Student: The site on this target, prefoldin from Dacrymycetaceae, features a tyrosine on a strand beside a long helix. What are the sequences?

The target: MSGLSDDTLHKVLQQIQARTVAAQRELSLVRAQIAASERARKISQLTSGEISALPEGEVVRVYRGVGKMFVQEPRKVMERSLEVQEKDIEEELQALNKKAKRLEDEYQRTQGQLRDIFHSQQQS

The starting minibinder, where every swap is made: SDDARVVTETFAEGGDTRVFVVHADDEDPPPIVIVNVPPGEDFDIDDLDLPDGAIVIVKFLDQ

Co-folded model of the target and the binder:
Amino acid sequence: MSGLSDDTLHKVLQQIQARTVAAQRELSLVRAQIAASERARKISQLTSGEISALPEGEVVRVYRGVGKMFVQEPRKVMERSLEVQEKDIEEELQALNKKAKRLEDEYQRTQGQLRDIFHSQQQS
Amino acid sequence: SDDARVVTETFAEGGDTRVFVVHADDEDPPPIVIVNVPPGEDFDIDDLDLPDGAIVIVKFLDQ
């Protein structure tokens, strides 16, 4: 069947348009998550850099803010948690970047489909 | 570069506080704060008024 009924075409168009809007909305959310994760990675890297740059024998206290309080943490515990945190952030960024790529491809594909259908209707 | 901003303030008589802030459009991440405490001085973490999630590294200077 090379042609579609007007009712079927209308439903297909609505479906493609809904997919386009959904992909665009989700892509915006994923990009915001990427930016937030990149900021968190930067803070983690700066914190780790400051701790690792401490001279041998220097006396330090390390605190982590928890709500309205500060909890003192041993240096080694903080170093370990930063290492784990950075690994988790990198894994999350990798997953988010893959998702953004899929959504961008979906968005461009659905935009092309809409454009093709629009031109097909104008030519009749 | 690294989009980090450093603010240095004098803490006690000769110590300083460095604050790293990574800028965002409409969201500020929790900072890290480096407090250098001069020799013979003490430090009370409750003197700091910082956002939730801040990391504070207090270094007691040797001299």
């Amino acid at each position: 069947m090379s042609g579609l009924s007007d009712d079927t075409l209308h439903k297909v168009l609505q479906q493609i348009q809904a997919r386009t809007v959904a992909a665009q909305r989700e892509l915006s959310l994923v990009r915001a998550q990427i930016a937030a994760s990149e900021r968190a990675r930067k803070i983690s890297q700066l914190t780790s850099g400051e701790i690792s740059a401490l001279p041998e024998g220097e006396v330090v206290r390390v605190y982590r803010g928890v709500g309205k309080m500060f909890v003192q943490e041993p240096r080694k515990v903080m170093e370990r948690s930063l290492e784990v945190q950075e690994k988790d952030i990198e894994e999350e960024l990798q997953a988010l970047n893959k998702k953004a790529k899929r959504l961008e491809d979906e968005y461009q594909r659905t935009q092309g489909q809409l454009r093709d259908i629009f031109h097909s209707q104008q030519q009749s | 570069s690294d989009d980090a901003r450093v603010v240095t303030e004098t803490f006690a008589e000769g110590g300083d506080t460095r604050v790293f802030v990574v800028h965002a459009d409409d969201e500020d991440p929790p900072p890290i704060v480096i407090v250098n405490v001069p020799p013979g001085e003490d430090f009370d973490i409750d003197d700091l008024d910082l956002p939730d999630g801040a990391i504070v590294i207090v270094k007691f200077l040797d001299q």

Tutor: That tyrosine is Tyr63. The binder's fourth strand pairs with the target strand carrying it, while its second and third strands lie against the helix. All structures and binding changes here are computed predictions, not measurements.

Student: Round one is D2W, at a loop aspartate with no steady target contact. Is it positive, negative or null for affinity?

Tutor: Null, most likely. The tryptophan rests against target Lys42, apparently to little predicted benefit, so the starting design stays.

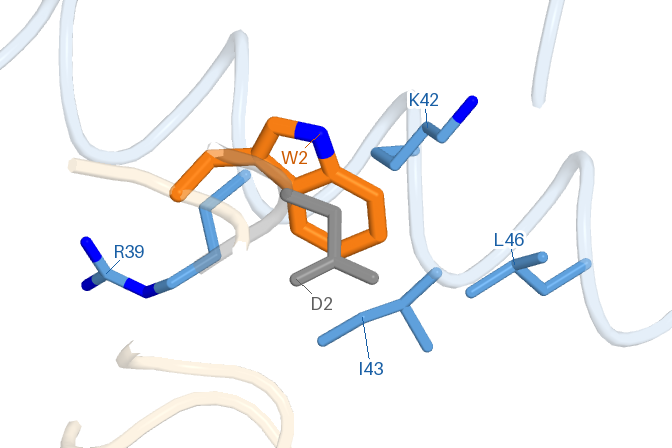
D2W near target Arg39, Lys42, Ile43 and Leu46, with the old side chain gray, the new one orange and the target blue. Here and below, any dashes link polar atoms that lie close in one sampled model; the description keeps to bonds found in a majority of the models.

Student: Next is V58I. This fourth-strand valine pairs backbones with target Arg61 and touches both it and Tyr63. What is the expected outcome?

Tutor: Likely impaired relative to the start. No reliable pose emerges, so the swap is dropped. Perhaps the extra carbon crowds the strand pairing.

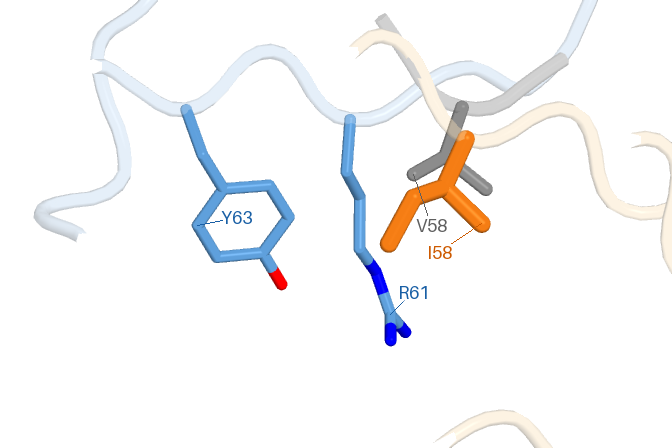
V58I beside target Arg61 and Tyr63.

Student: G53N replaces a loop glycine that grazes target Gly65. Does binding go up, down or flat?

Tutor: Up, in the prediction, and it becomes the best design so far. Asn53 hydrogen-bonds to the backbone of target Gly67 through both its own backbone and its side chain, which probably secures this end of the pairing. Binder Ile32 also gains contact with target Ile43.

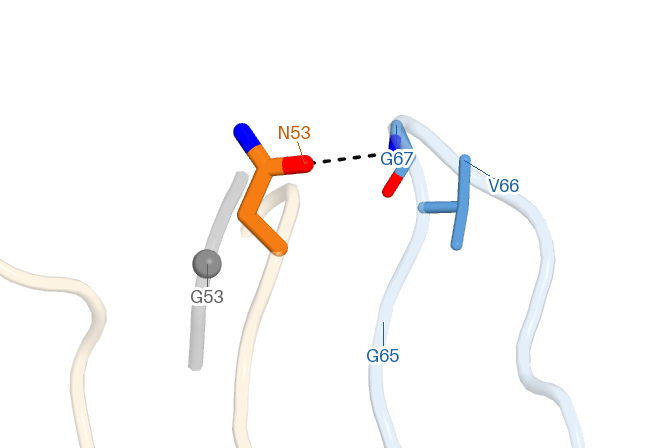
G53N beside target Gly65, Val66 and Gly67.

Student: That third-strand Ile32 touches target Ile43 and Thr47. Could I32L cost the binder some grip?

Tutor: No, the modelled grip tightens, and the swap is kept. Leucine holds on to Thr47 and trades Ile43 for target Leu46. Branching farther from the backbone may fit this helix face better.

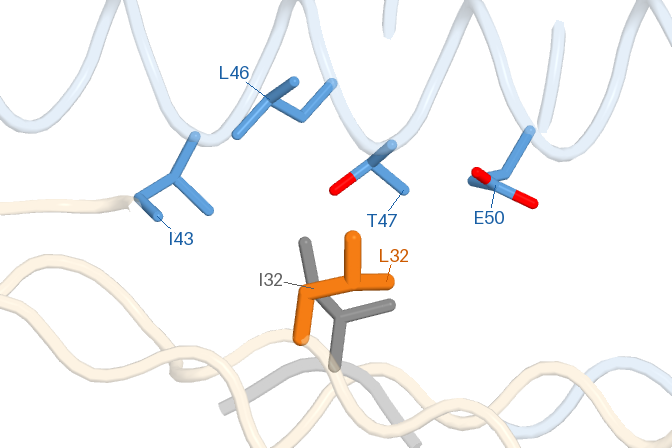
I32L with target Ile43, Leu46, Thr47 and Glu50.

Student: On the same strand, Ile34 lies against target Glu50. How do you rate I34V?

Tutor: Negative for predicted affinity, so isoleucine stays. Valine makes no steady contact, and binder Leu32 loses target Leu46, although binder Val22 gains target Ile43. The shorter side chain may cover the helix less well.

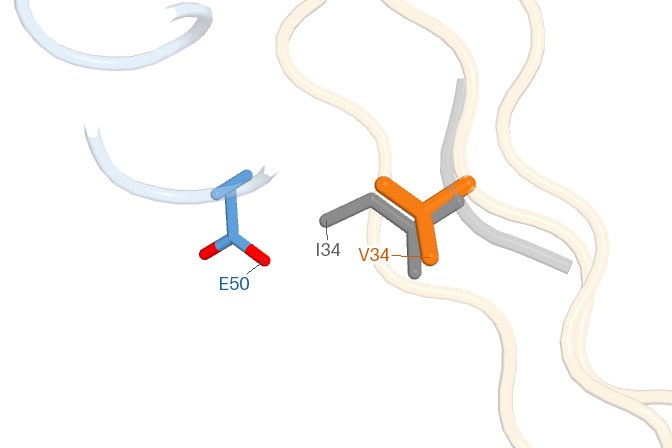
I34V near target Glu50.

Student: Now T17I, F43V, I45P and D46N together. Second-strand Thr17 and loop Asp46 have no steady contacts. In that loop, Phe43 touches target Tyr63, and Ile45 touches Tyr63 and Phe70. What is expected?

Tutor: Likely improved over the best design so far, and all four carry forward. Val43 makes a backbone hydrogen bond to target Arg61, Pro45 keeps both aromatic contacts, and Asn46 leans on Phe70 and bonds to its backbone. Ile17 stays off the target. Better loop anchoring is plausible, but no single swap can take the credit.

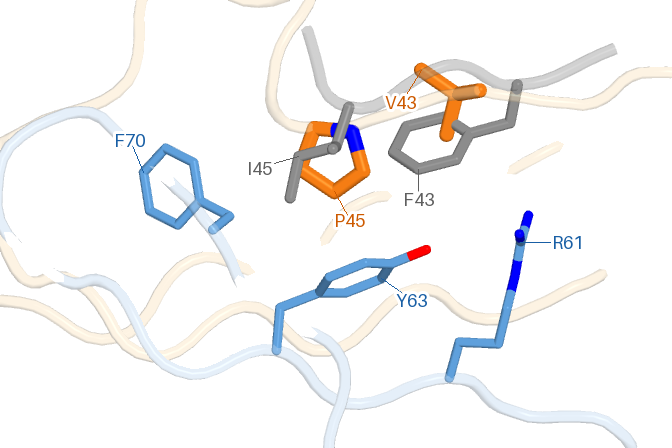
I45P and F43V with target Arg61, Tyr63 and Phe70.

Student: I34V comes up on this new background, where Ile34 still touches target Glu50. Up, down or flat?

Tutor: Down, by the model, and it is dropped again. This time valine reaches Glu50, so losing that contact cannot explain both results. Binder Ala24 and Pro29 lose target Arg39, and Ala24 loses Ile43 too, although binder Phe60 gains a backbone bond to target Val59. In both rounds contacts elsewhere on the helix suffer, suggesting isoleucine helps seat the sheet.

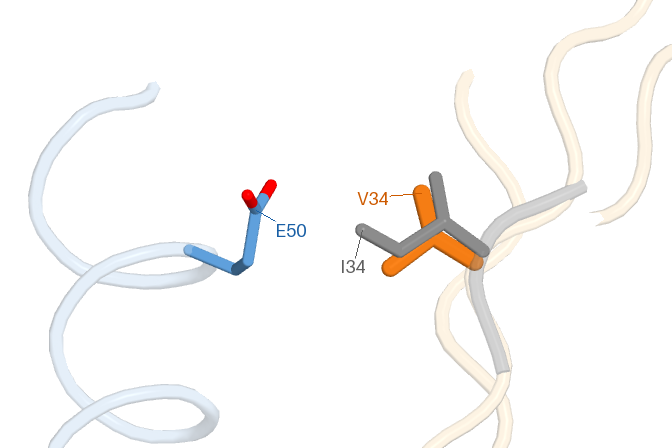
I34V beside target Glu50.

Student: R5D and V7I change a loop and a first-strand residue without steady contacts. They come with P29I, whose loop proline touches target Arg39, Ala40 and Ile43. Could the grip suffer?

Tutor: No, it is predicted to tighten, and all three stay. Ile29 retains Arg39 and Ala40, Asp5 brushes Arg39, and Ile7 makes no steady contact. Replacing a positive charge with a negative one near Arg39 may help, but the contacts do not clearly explain the gain.

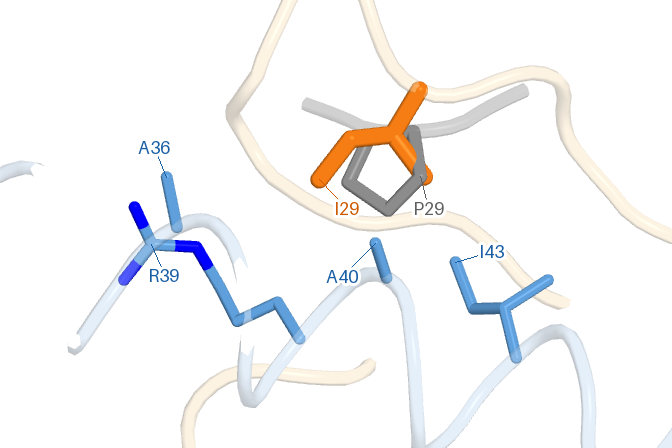
P29I with target Ala36, Arg39, Ala40 and Ile43.

Student: Loop Asp26 forms a salt bridge with target Arg39. Is D26W positive, negative or null?

Tutor: Negative, most likely, so aspartate remains. Tryptophan settles against target Ala36, and that small nonpolar contact presumably cannot repay the lost charge pair.

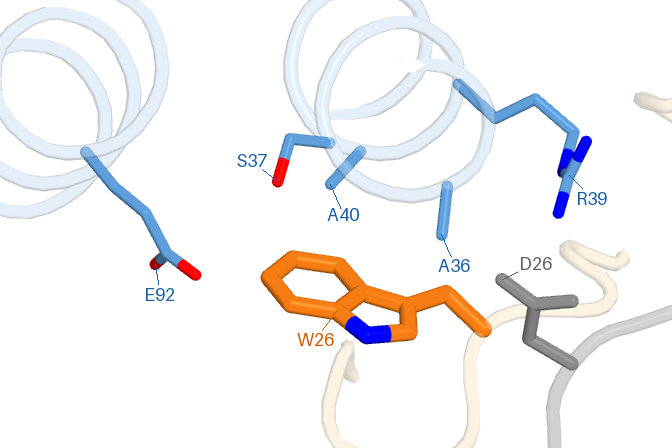
D26W with target Ala36, Ser37, Arg39, Ala40 and Glu92.

Student: Next come V22N, I34L and D52G. Second-strand Val22 skims target Ile43 and Leu46, Ile34 touches Glu50, and loop Asp52 touches Gly67 and forms a salt bridge with Lys68. What is the forecast?

Tutor: Likely much impaired, and none is kept. Asn22 skims Ile43, and Leu34 still meets Glu50. Gly52 bonds to the backbones of target Val66 and Gly67, but the salt bridge goes, as do binder Asn53's bonds to Gly67. A rearranged loop may be responsible, though the other swaps could contribute.

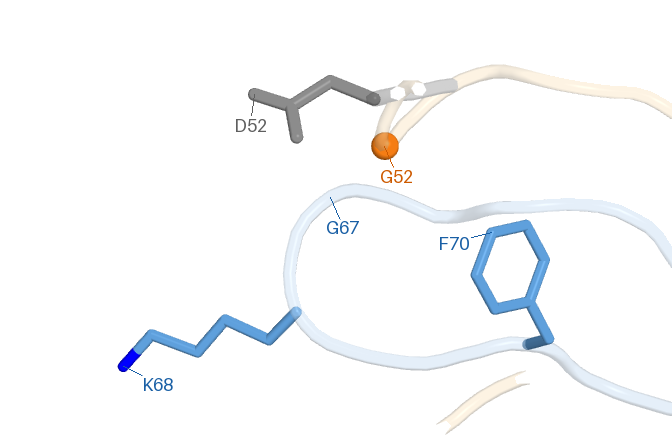
D52G with target Gly67, Lys68 and Phe70.

Student: Fourth-strand Val56 pairs backbones with target Tyr63 and nestles against its ring and Phe70. Up, down or flat for V56W?

Tutor: Sharply down in the prediction, so valine stays. Tryptophan keeps the same partners, so the contacts alone do not explain it. Its bulk may strain the fit, and it favors a strand less than valine does.

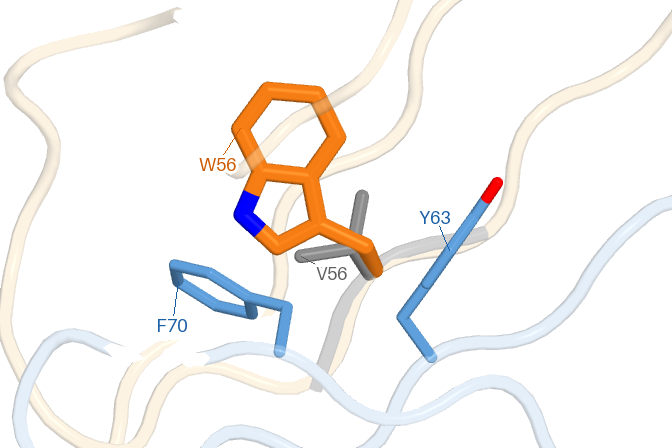
V56W with target Tyr63 and Phe70.

Student: Now V6G, F20R and D62P. Loop Val6 touches target Lys42 and Ile43, second-strand Phe20 by now has no steady contact, and loop Asp62 sits near the like-charged target Glu58. Could these loosen the grip?

Tutor: No, the computed grip tightens, and the trio joins the best design so far. Arg20 forms a salt bridge with target Glu50, Pro62 touches target Gly57, and Gly6 grazes Arg39. Binder Ile7 now meets target Arg39 and Lys42, and binder Ile57 meets target Val60. Better charge matching is a reasonable guess, though the effects are not separated.

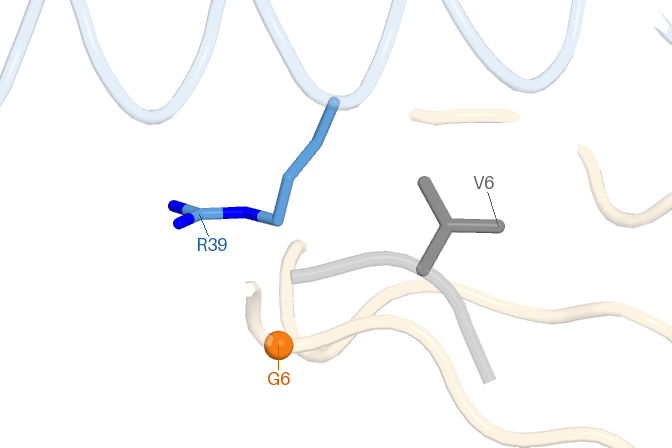
V6G near target Arg39.

Student: How do you rate A54L, I55P, V56N and K59R together? Loop Ala54 bonds to target Gly65's backbone. On the fourth strand, Ile55 touches target Met78, Val56 holds Tyr63 and Phe70, and Lys59 lies along Leu54, Glu58 and Val60 while bridging to Glu50.

Tutor: Strongly negative for predicted affinity, with no dependable pose, so all are discarded. Proline lacks a backbone hydrogen donor and asparagine is a poor strand former, so the pairing strand may be disrupted. No one swap can be blamed.

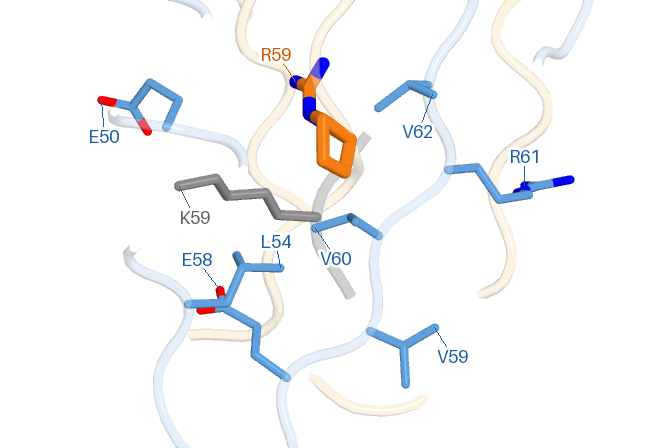
K59R, laid onto the earlier pose, with target Glu50, Leu54 and Glu58 through Val62.

Student: Then L32V, P45I and I57Y. Leu32 touches target Leu46 and Thr47, Pro45 touches Tyr63 and Phe70, and fourth-strand Ile57 touches Ile51 and Val60. What is expected against the best design so far?

Tutor: Likely far weaker, and the set is dropped. The pose is too uncertain to read contacts from. Tyrosine may be too large between the target's helix and strand, but the swaps also undo two previously kept residues.

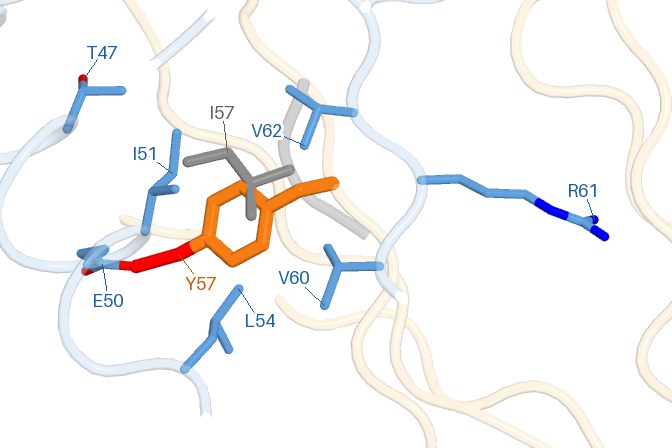
I57Y with target residues including Thr47, Ile51, Leu54 and Val60.

Student: Up, down or flat for D42P, I55V and V58A? Loop Asp42 forms a salt bridge with target Arg61, Ile55 touches Met78, and Val58 pairs with Arg61 and touches Tyr63.

Tutor: Down, as modelled, so none carries forward. Val55 keeps Met78, but Pro42 loses the salt bridge, and Ala58 keeps only its backbone bond. Binder Phe60 also loses target Val59 and Arg61, and binder Ile57 loses target Val60. Together, these swaps seem to loosen that end of the pairing.

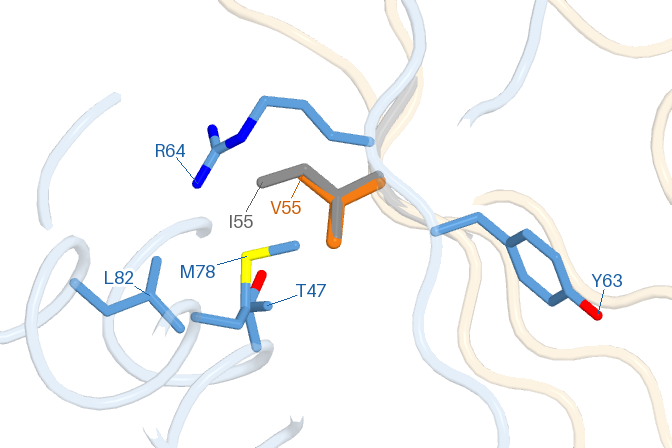
I55V with target Thr47, Tyr63, Arg64, Met78 and Leu82.

Student: Could I55V, V58P, K59L and P62L cost some grip? Ile55 and Val58 sit as before, Lys59 has its salt bridge to target Glu50 and its neighboring contacts, and Pro62 touches target Gly57.

Tutor: Yes, the predicted grip loosens greatly, and they are dropped. Val55 touches target Thr47 and Met78. Pro58 touches Arg61 and Tyr63 but loses the backbone bond, and binder Phe60 loses its bond to target Val59. Leu59 gives up the salt bridge, and Leu62 has no steady contact. Broken strand pairing and the lost charge probably both matter.

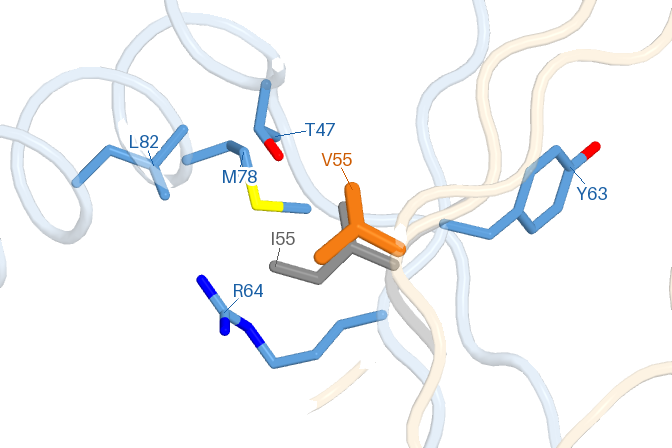
I55V, from this four-swap variant, with target Thr47, Tyr63, Arg64, Met78 and Leu82.

Student: Which design is best overall?

Tutor: The one from the V6G, F20R and D62P round, predicted to bind far better than the start, with a confidently modelled interface.

Its sequence: SDDADGITETFAEGGDIRVRVVHADDEDIPPLVIVNVPPGEDVDPNDLDLPDNAIVIVKFLPQ

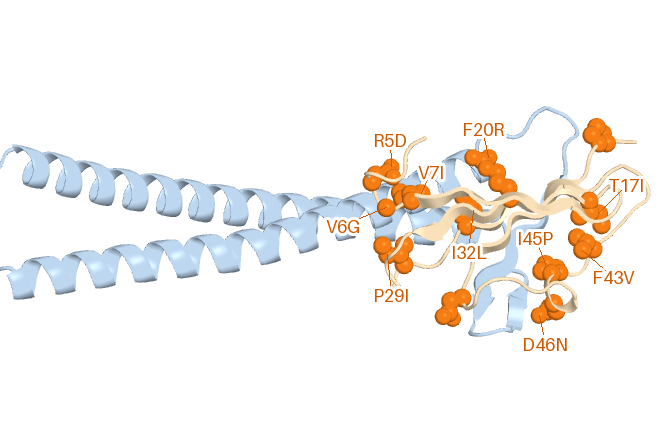
The final complex, with the target pale blue, the binder pale orange and side chains that differ from the start as orange spheres.

Student: So what does this target want from a binder?

Tutor: The predictions favor an unbroken strand paired with target Val59, Arg61, Tyr63 and Gly65, with binder Asn53 bonding to Gly67 just beyond. They favor compact valines at binder positions 56 and 58 against the aromatic patch of Tyr63 and Phe70, and leucine at 32 and isoleucine at 34 against the helix.

The favored design also matches charges: binder Asp26, Asp42 and Asp52 meet target Arg39, Arg61 and Lys68, while binder Arg20 and Lys59 meet Glu50. Apart from Asp26, that evidence comes from grouped swaps. The predictions argue against extra bulk at 56 or 58, shortening 34 and giving up salt bridges, and, less directly, against prolines in the pairing strand.